# Substitutions in an antibody Fv against a dynein light chain

The target was a dynein light chain from Brassica: MLEGKAKVEDTDMPVKMQMKALNIASQSLDLFDVSDCQPIAAHIKKEFDERYGSGWQCVVGSNFGCFFTHSKGTFIYFHLGTLNFLIFKGATL

The starting Fv, numbered sequentially along each chain, was: VH: EVQLVESGGGLVQPGGSLRLSCVASGFTFGRYELNWVRQAPGKGLEWLSYIKVYVDIIYYADSVKGRFTISRDNAKNSMYLQMNSLRAEDTAVYYCVRIERPSLRDPSFQLTESWGQGTLVTVSS VL: DIVMTQSPLSLPVTPGEPASISCRSSQSLRLFGISSLDWYLQKPGQSPQLLIYLASKRASGVPDRFSGSGSGTDFTLKISRVEAEDVGVYYCMQHPFSRTFGQGTRLEIK

Predicted structure:
């Protein structure tokens, strides 16, 4: 499935959701310059909120560390080209 | 206008290797990707691989992953497909495709696509 | 993987009449309000050529008798008046990350 500069590093998402994440990220990279990761992250979060309900978070960048708690089945971390993408739904109260 | 010429096709035995080349003439500006698409005789199209050069992404279809490698040489304005462990089902016409994808912020947001004429690869004993 | 299903697979048409080709995806292709679905024509003996991209945008040089519509899972290519030069096999294709063609629709003049 993923090859070369594209790799899913860790996830607990269902396979269909993983493929959606990759497609959403890939389209965002076709639409926006990679020099501004905040618009990319905002659009990915908005698409996930619309598709899967509110509460999604997205981090995009070339180098970052993260520590977080997420709802079951809502986490993916992957590389796509020179960028890393983290998508998750935060744990509820 | 960009023109693409494929070369390197031919007859090869199962388990063999072949390297396809695609040379582009003319220059494009902006964001582009380089692609390989194949069509088995009398069959439909299969998108095999691409390089999105503006974000350094490489993709392979599951049917060829691990056996085929796409690469490019900017100095020669060329793209390559290294095909290893060839099988009878890899028999097809192979097309190179160049797609220019301006960003949404580009005021002339217009996609253009160029296809080569294809090169035949036959894998047969 | 996303499966693309075209209908009909064979479409005989009288010149001057309209034609319509359907394409359905196994999953919604809608991302950011955009459906990443393209249409191609392969004329006899030629390489494929792009007709429609992003469900409804005509590629450069494509006559306005070709139009695309649909969103999500159901897409249609329409030709308002078929001409002899429109003969060939029409393919829909989904993207952006993986790319999958439909099986093709052969349009013929009867």
């Amino acid at each position: 499935m993923l090859e070369g500069k594209a790799k899913v590093e860790d996830t607990d998402m269902p396979v269909k959701m993983q493929m959606k994440a990759l497609n959403i990220a890939s389209q965002s990279l076709d639409l926006f310059d990679v020099s501004d990761c905040q618009p990319i992250a905002a659009h990915i979060k908005k698409e996930f909120d619309e598709r899967y309900g509110s509460g999604w978070q997205c981090v995009v960048g070339s180098n970052f560390g993260c520590f977080f708690t997420h709802s079951k089945g809502t986490f993916i971390y992957f590389h796509l080209g020179t960028l890393n993408f983290l998508i998750f739904k935060g744990a509820t109260l | 206008e960009v023109q693409l010429v494929e070369s390197g096709g031919g007859l090869v035995q199962p388990g063999g290797s072949l390297r396809l080349s695609c040379v582009a003439s003319g220059f494009t500006f902006g964001r582009y990707e380089l692609n390989w698409v194949r069509q088995a005789p009398g069959k439909g199209l299969e998108w095999l691989s691409y390089i999105k050069v503006y974000v350094d992404i490489i993709y392979y279809a599951d049917s060829v992953k691990g056996r085929f490698t796409i690469s490019r040489d900017n100095a020669k304005n060329s793209m390559y497909l290294q095909m290893n462990s060839l099988r009878a089902e890899d028999t097809a016409v192979y097309y190179c495709v160049r797609i220019e994808r301006p960003s949404l912020r580009d005021p002339s947001f217009q996609l253009t696509e160029s296809w080569g004429q294809g090169t035949l690869v036959t894998v047969s004993s | 993987d996303i499966v693309m299903t075209q209908s009909p697979l064979s479409l005989p048409v009288t010149p001057g009449e309209p034609a319509s080709i359907s394409c359905r995806s196994s999953q919604s292709l809608r991302l950011f309000g955009i459906s990443s679905l393209d249409w191609y024509l392969q004329k006899p003996g030629q390489s494929p050529q792009l007709l429609i991209y992003l469900a409804s945008k005509r590629a450069s040089g494509v006559p306005d008798r070709f139009s695309g519509s649909g969103s999500g899972t159901d897409f249609t290519l329409k030709i308002s008046r078929v001409e002899a030069e429109d003969v060939g096999v029409y393919y829909c294709m989904q993207h952006p990350f993986s790319r999958t063609f439909g099986q093709g629709t052969r349009l013929e003049i009867k």

All structures and effects on binding here were computed predictions, presumably sensible guesses, and none was measured.

## Heavy-chain R31->Y

We began in CDR-H1, where heavy-chain R31 formed a salt bridge with target D33. With tyrosine there, predicted binding was weaker. The new side chain could not be placed reliably, but losing a positive charge beside an aspartate was the likely cost.

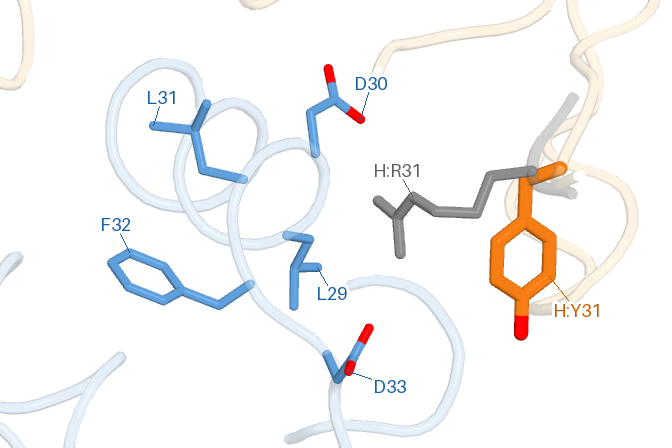
Heavy-chain R31->Y laid onto the earlier pose near target D33, with the old side chain gray, the new one orange and target residues blue. Each close-up shows one of several predicted models, with close polar atoms joined by dashes; only those that persist from model to model count as bonds in the text.

## Light-chain L31->F

In CDR-L1, light-chain L31 lay against target helix residues N23, I24 and Q27. Phenylalanine left predicted affinity about the same. The ring touched target I24, Q27 and S28, apparently trading one patch for a comparable one, while heavy-chain R31 lost its salt bridge. The starting design stayed in place.

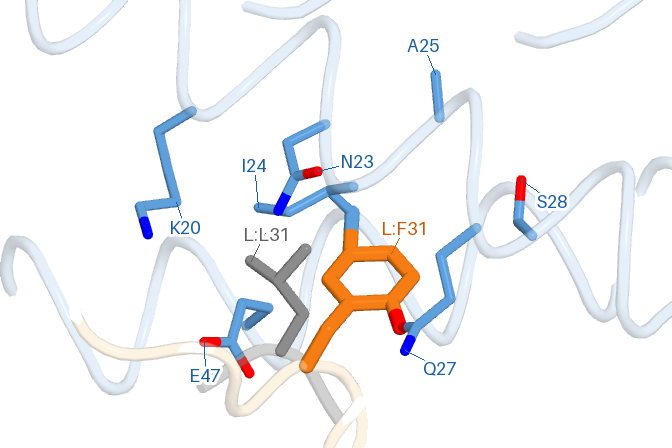
Light-chain L31->F with target N23, I24, Q27 and S28.

## Light-chain F97->V

Over in CDR-L3, light-chain F97 contacted target L2, N23 and S26. Valine was predicted to stabilize the complex, making this the best design so far. It touched target L2, S26 and Q27, a small shift that did not itself explain the gain.

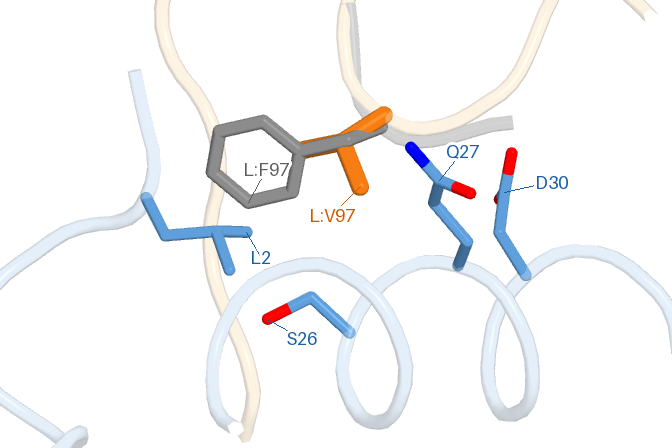
Light-chain F97->V, with the old binder laid onto the new pose near target L2, S26 and Q27.

## Light-chain V97->L

What if that valine, resting on target L2, S26 and Q27, became leucine? Predicted binding hardly changed, and valine stayed. Leucine kept only the contact with target S26, while heavy-chain I57 gained one with target G81, perhaps offsetting the loss.

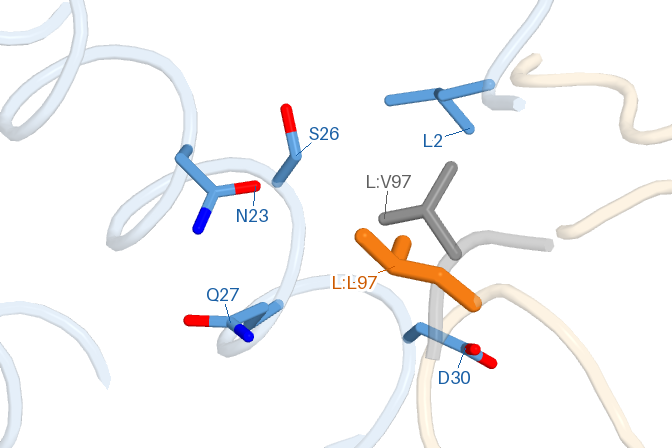
Light-chain V97->L with target L2, S26 and Q27.

## Light-chain S36->A

Light-chain S36 in CDR-L1 only grazed target L31. Removing its hydroxyl left predicted affinity level, and the substitution was not kept. Alanine was similarly peripheral, which probably explained the result. New contacts from heavy-chain I57 to target L29 and light-chain F32 to target Q27 brought no evident benefit.

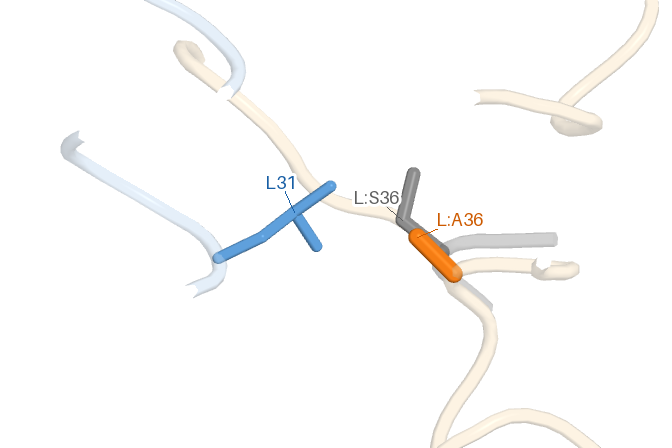
Light-chain S36->A beside target L31.

## Heavy-chain V55->R

In CDR-H2, heavy-chain V55 nestled against target V34 and L83 and shared a backbone hydrogen bond with target T82. Arginine was predicted to destabilize the complex and was dropped. Its placement was uncertain, but a long, charged side chain plausibly suited those hydrophobic neighbors poorly.

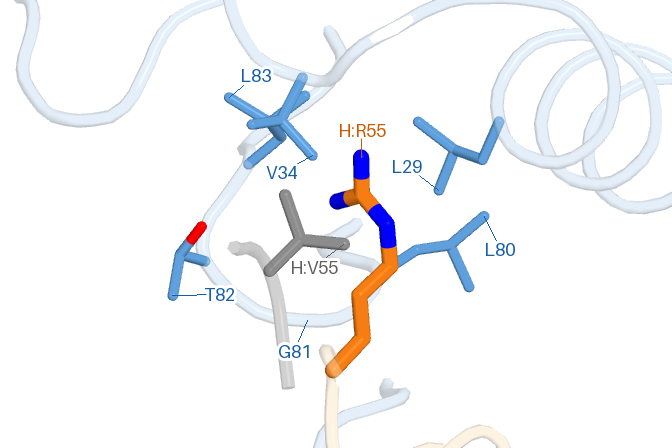
Heavy-chain V55->R with target V34, T82 and L83.

## Light-chain P96->E

Back in CDR-L3, light-chain P96 touched target Q27, D30 and L31. With glutamate, predicted affinity rose, and the substitution joined light-chain V97 in the best design so far.

Glutamate touched only target Q27. Elsewhere, heavy-chain R31 gained a hydrogen bond to the backbone of target F32, heavy-chain V55 met target L29, and light-chain F32 met target Q27, while heavy-chain Y59 left target L2. The benefit may have come from the interface resettling once the rigid proline was gone, since glutamate made no salt bridge.

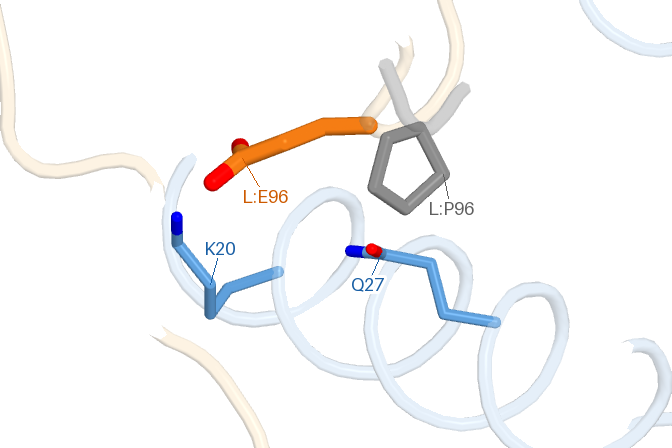
Light-chain P96->E, with the old binder laid onto the new pose near target K20 and Q27.

## Light-chain V97->F

In this new setting, light-chain V97 touched target L2 and N23. Restoring phenylalanine made little difference to predicted binding, so valine remained. The ring kept both contacts and added target M19. Heavy-chain K52 gained a hydrogen bond to target S26, and backbone hydrogen bonds from light-chain H95 and E96 to target Q27 replaced the glutamate's packing. Valine's earlier advantage thus seemed to depend on its surroundings.

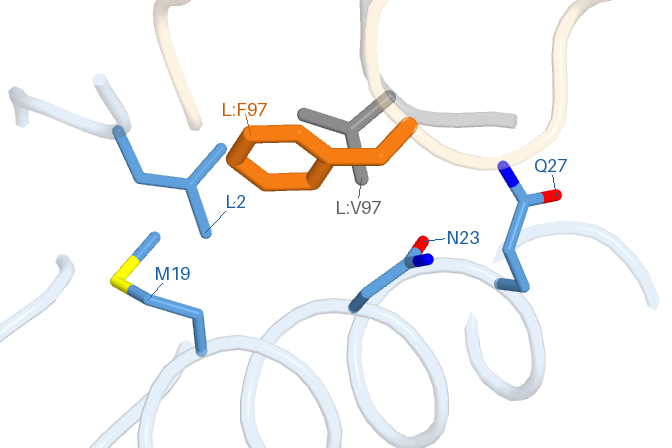
Light-chain V97->F with target L2, M19 and N23.

## Heavy-chain D56->S

Heavy-chain D56 in CDR-H2 lay against target K5, their backbones joined by a hydrogen bond. Predicted affinity fell with serine, so aspartate stayed. Serine preserved both contacts, although light-chain E96 and V97 lost their packing with target Q27 and L2, respectively. A negative charge near the lysine probably mattered.

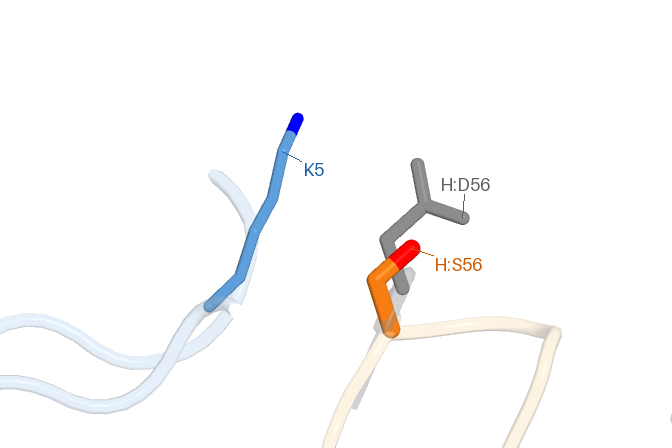
Heavy-chain D56->S beside target K5.

## Light-chain F32->H

Light-chain F32 in CDR-L1 sat among target helix residues I24, Q27, S28, L31 and H43. The histidine design had weaker predicted binding and was set aside.

Histidine instead touched target K46, with a hydrogen bond to target E50 and a backbone one to target E47. Light-chain E96 traded target Q27 for a salt bridge with target K20, and heavy-chain K52 bonded to target S26, but heavy-chain E33 came near the like-charged target D30. The new polar contacts apparently could not replace a hydrophobic ring seated between the helices.

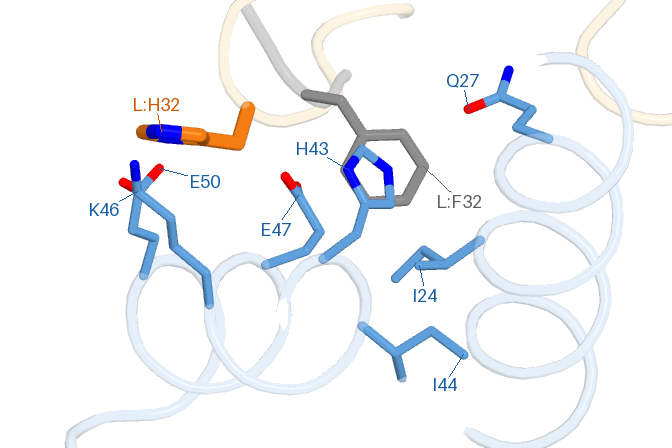
Light-chain F32->H with target I24, H43, K46, E47 and E50.

## Light-chain R30->L

Nearby, light-chain R30 just brushed target E47 and R51. Leucine was predicted to leave the complex about as stable and was not adopted. It too scarcely reached those residues, suggesting that this side chain contributed little.

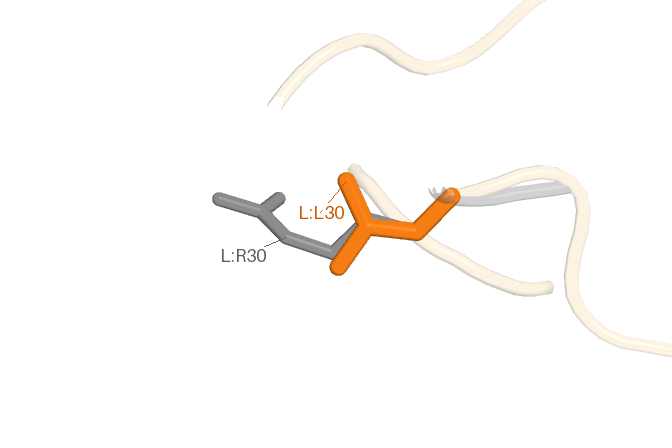
Light-chain R30->L, with no target residue near enough to draw.

## Heavy-chain Y54->R

Heavy-chain Y54 in CDR-H2 made a hydrogen bond to target D30. With arginine, predicted binding was far weaker, and tyrosine was retained. No dependable structure emerged to show why. You might have expected arginine to suit an aspartate, but the tyrosine's shape and hydroxyl position may have mattered more than charge.

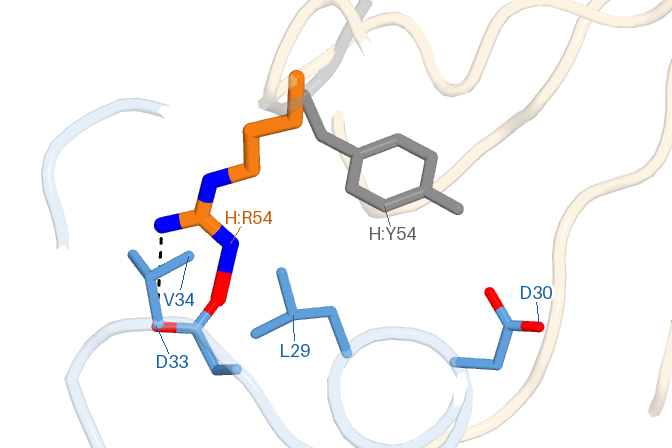
Heavy-chain Y54->R with target L29, D30 and D33.

## Light-chain F32->D

This design put aspartate in place of the light-chain ring that contacted target I24, Q27, S28, L31 and H43. Predicted affinity fell, so phenylalanine stayed. Aspartate reached only target H43. Heavy-chain K52 gained a hydrogen bond to target S26, but heavy-chain S103 lost one to target D33, and light-chain E96 left target Q27. A short, charged group probably could not cover this partly hydrophobic surface.

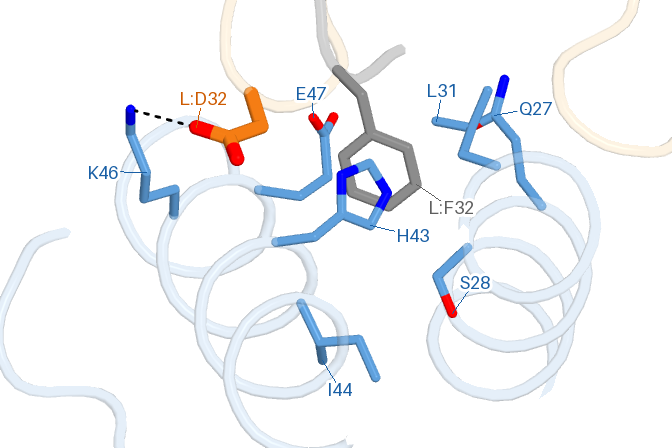
Light-chain F32->D with target Q27, S28, L31 and H43.

## Heavy-chain Y59->F

Heavy-chain Y59 in CDR-H2 leaned on target M1. Without its hydroxyl, predicted binding was essentially unchanged, and the substitution was not carried forward.

Phenylalanine touched target L2, while light-chain V97 lost target L2 and N23. Backbone hydrogen bonds from light-chain H95 and E96 replaced the glutamate's packing against target Q27, and heavy-chain K52 bonded to target S26. Gains and losses seemed to cancel.

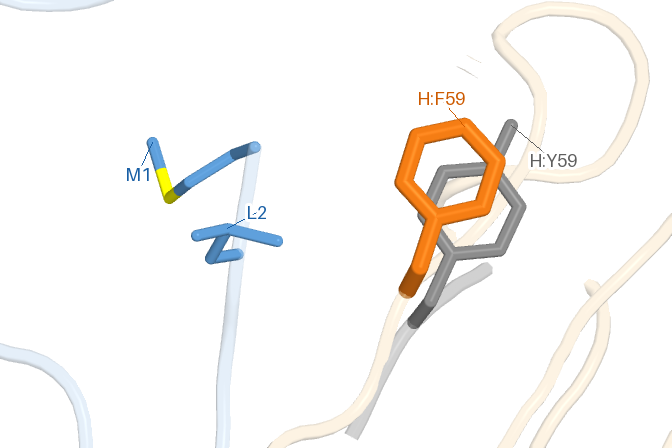
Heavy-chain Y59->F with target M1 and L2.

## Light-chain F32->R

Here arginine replaced light-chain F32 in its seat among target I24, Q27, S28, L31 and H43. The substitution was predicted to destabilize the complex and was discarded.

Arginine touched only target K46, and light-chain L31, I34 and E96 lost their contacts with target I24, L31 and Q27, respectively. Light-chain E96 gained a salt bridge with target R51, heavy-chain K52 bonded to target S26, and heavy-chain Y54 rested against target D30. As with histidine and aspartate, lost hydrophobic packing was the likely problem.

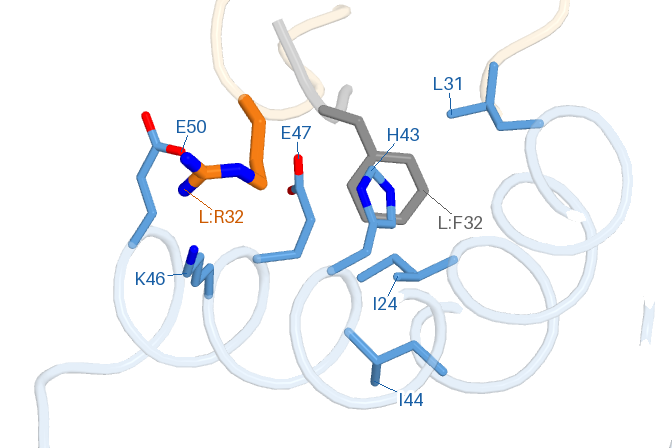
Light-chain F32->R with target I24, L31, H43 and K46.

## Light-chain I34->R

Light-chain I34, also in CDR-L1, lay against target L31. Predicted binding was stronger with arginine, and this became the best design so far. Arginine touched the same leucine, plausibly through the hydrocarbon part of its side chain, so the contacts left the gain unexplained.

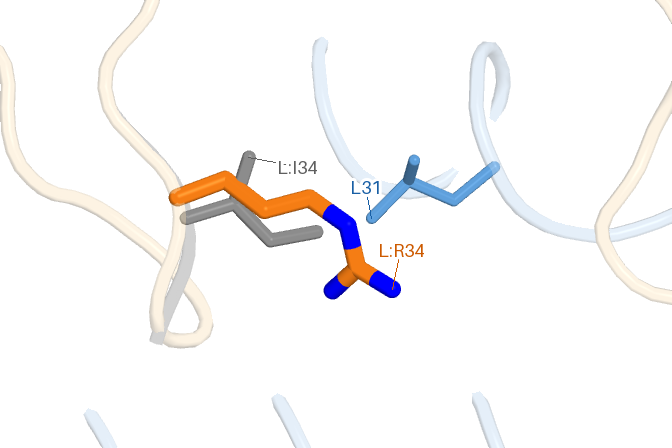
Light-chain I34->R beside target L31.

## Light-chain I34->R, P96->E and F97->V together

The best design overall combined these three substitutions: VH: EVQLVESGGGLVQPGGSLRLSCVASGFTFGRYELNWVRQAPGKGLEWLSYIKVYVDIIYYADSVKGRFTISRDNAKNSMYLQMNSLRAEDTAVYYCVRIERPSLRDPSFQLTESWGQGTLVTVSS VL: DIVMTQSPLSLPVTPGEPASISCRSSQSLRLFGRSSLDWYLQKPGQSPQLLIYLASKRASGVPDRFSGSGSGTDFTLKISRVEAEDVGVYYCMQHEVSRTFGQGTRLEIK

Its predicted binding was far stronger than that of the starting Fv, although confidence in the modelled interface was only moderate.

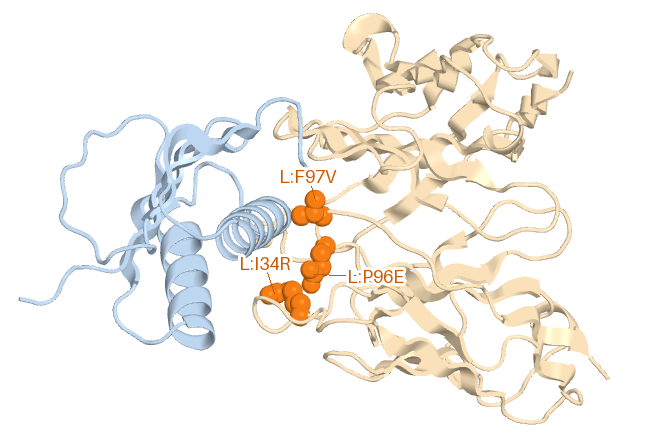
The whole final complex, with the target pale blue, the binder pale orange and side chains differing from the start as orange spheres.

## What the predictions favored for this target

On the heavy chain, the predictions favored polar partners for the target's acidic loop: R31 for target D33 and especially Y54 for target D30. Heavy-chain K52 and R105 added salt bridges to that loop, though neither was varied. A compact hydrophobic residue suited heavy-chain position 55, and aspartate suited position 56, opposite target K5.

On the light chain, they favored phenylalanine at position 32, between the target helices, along with arginine at 34 against target L31 and glutamate at 96 against target Q27. Light-chain position 97 accepted several hydrophobic residues, with valine's edge depending on context.

The changes to avoid, by these predictions, were polar or charged replacements for light-chain F32, arginine at heavy-chain positions 54 or 55, and removing the charge from heavy-chain R31 or D56.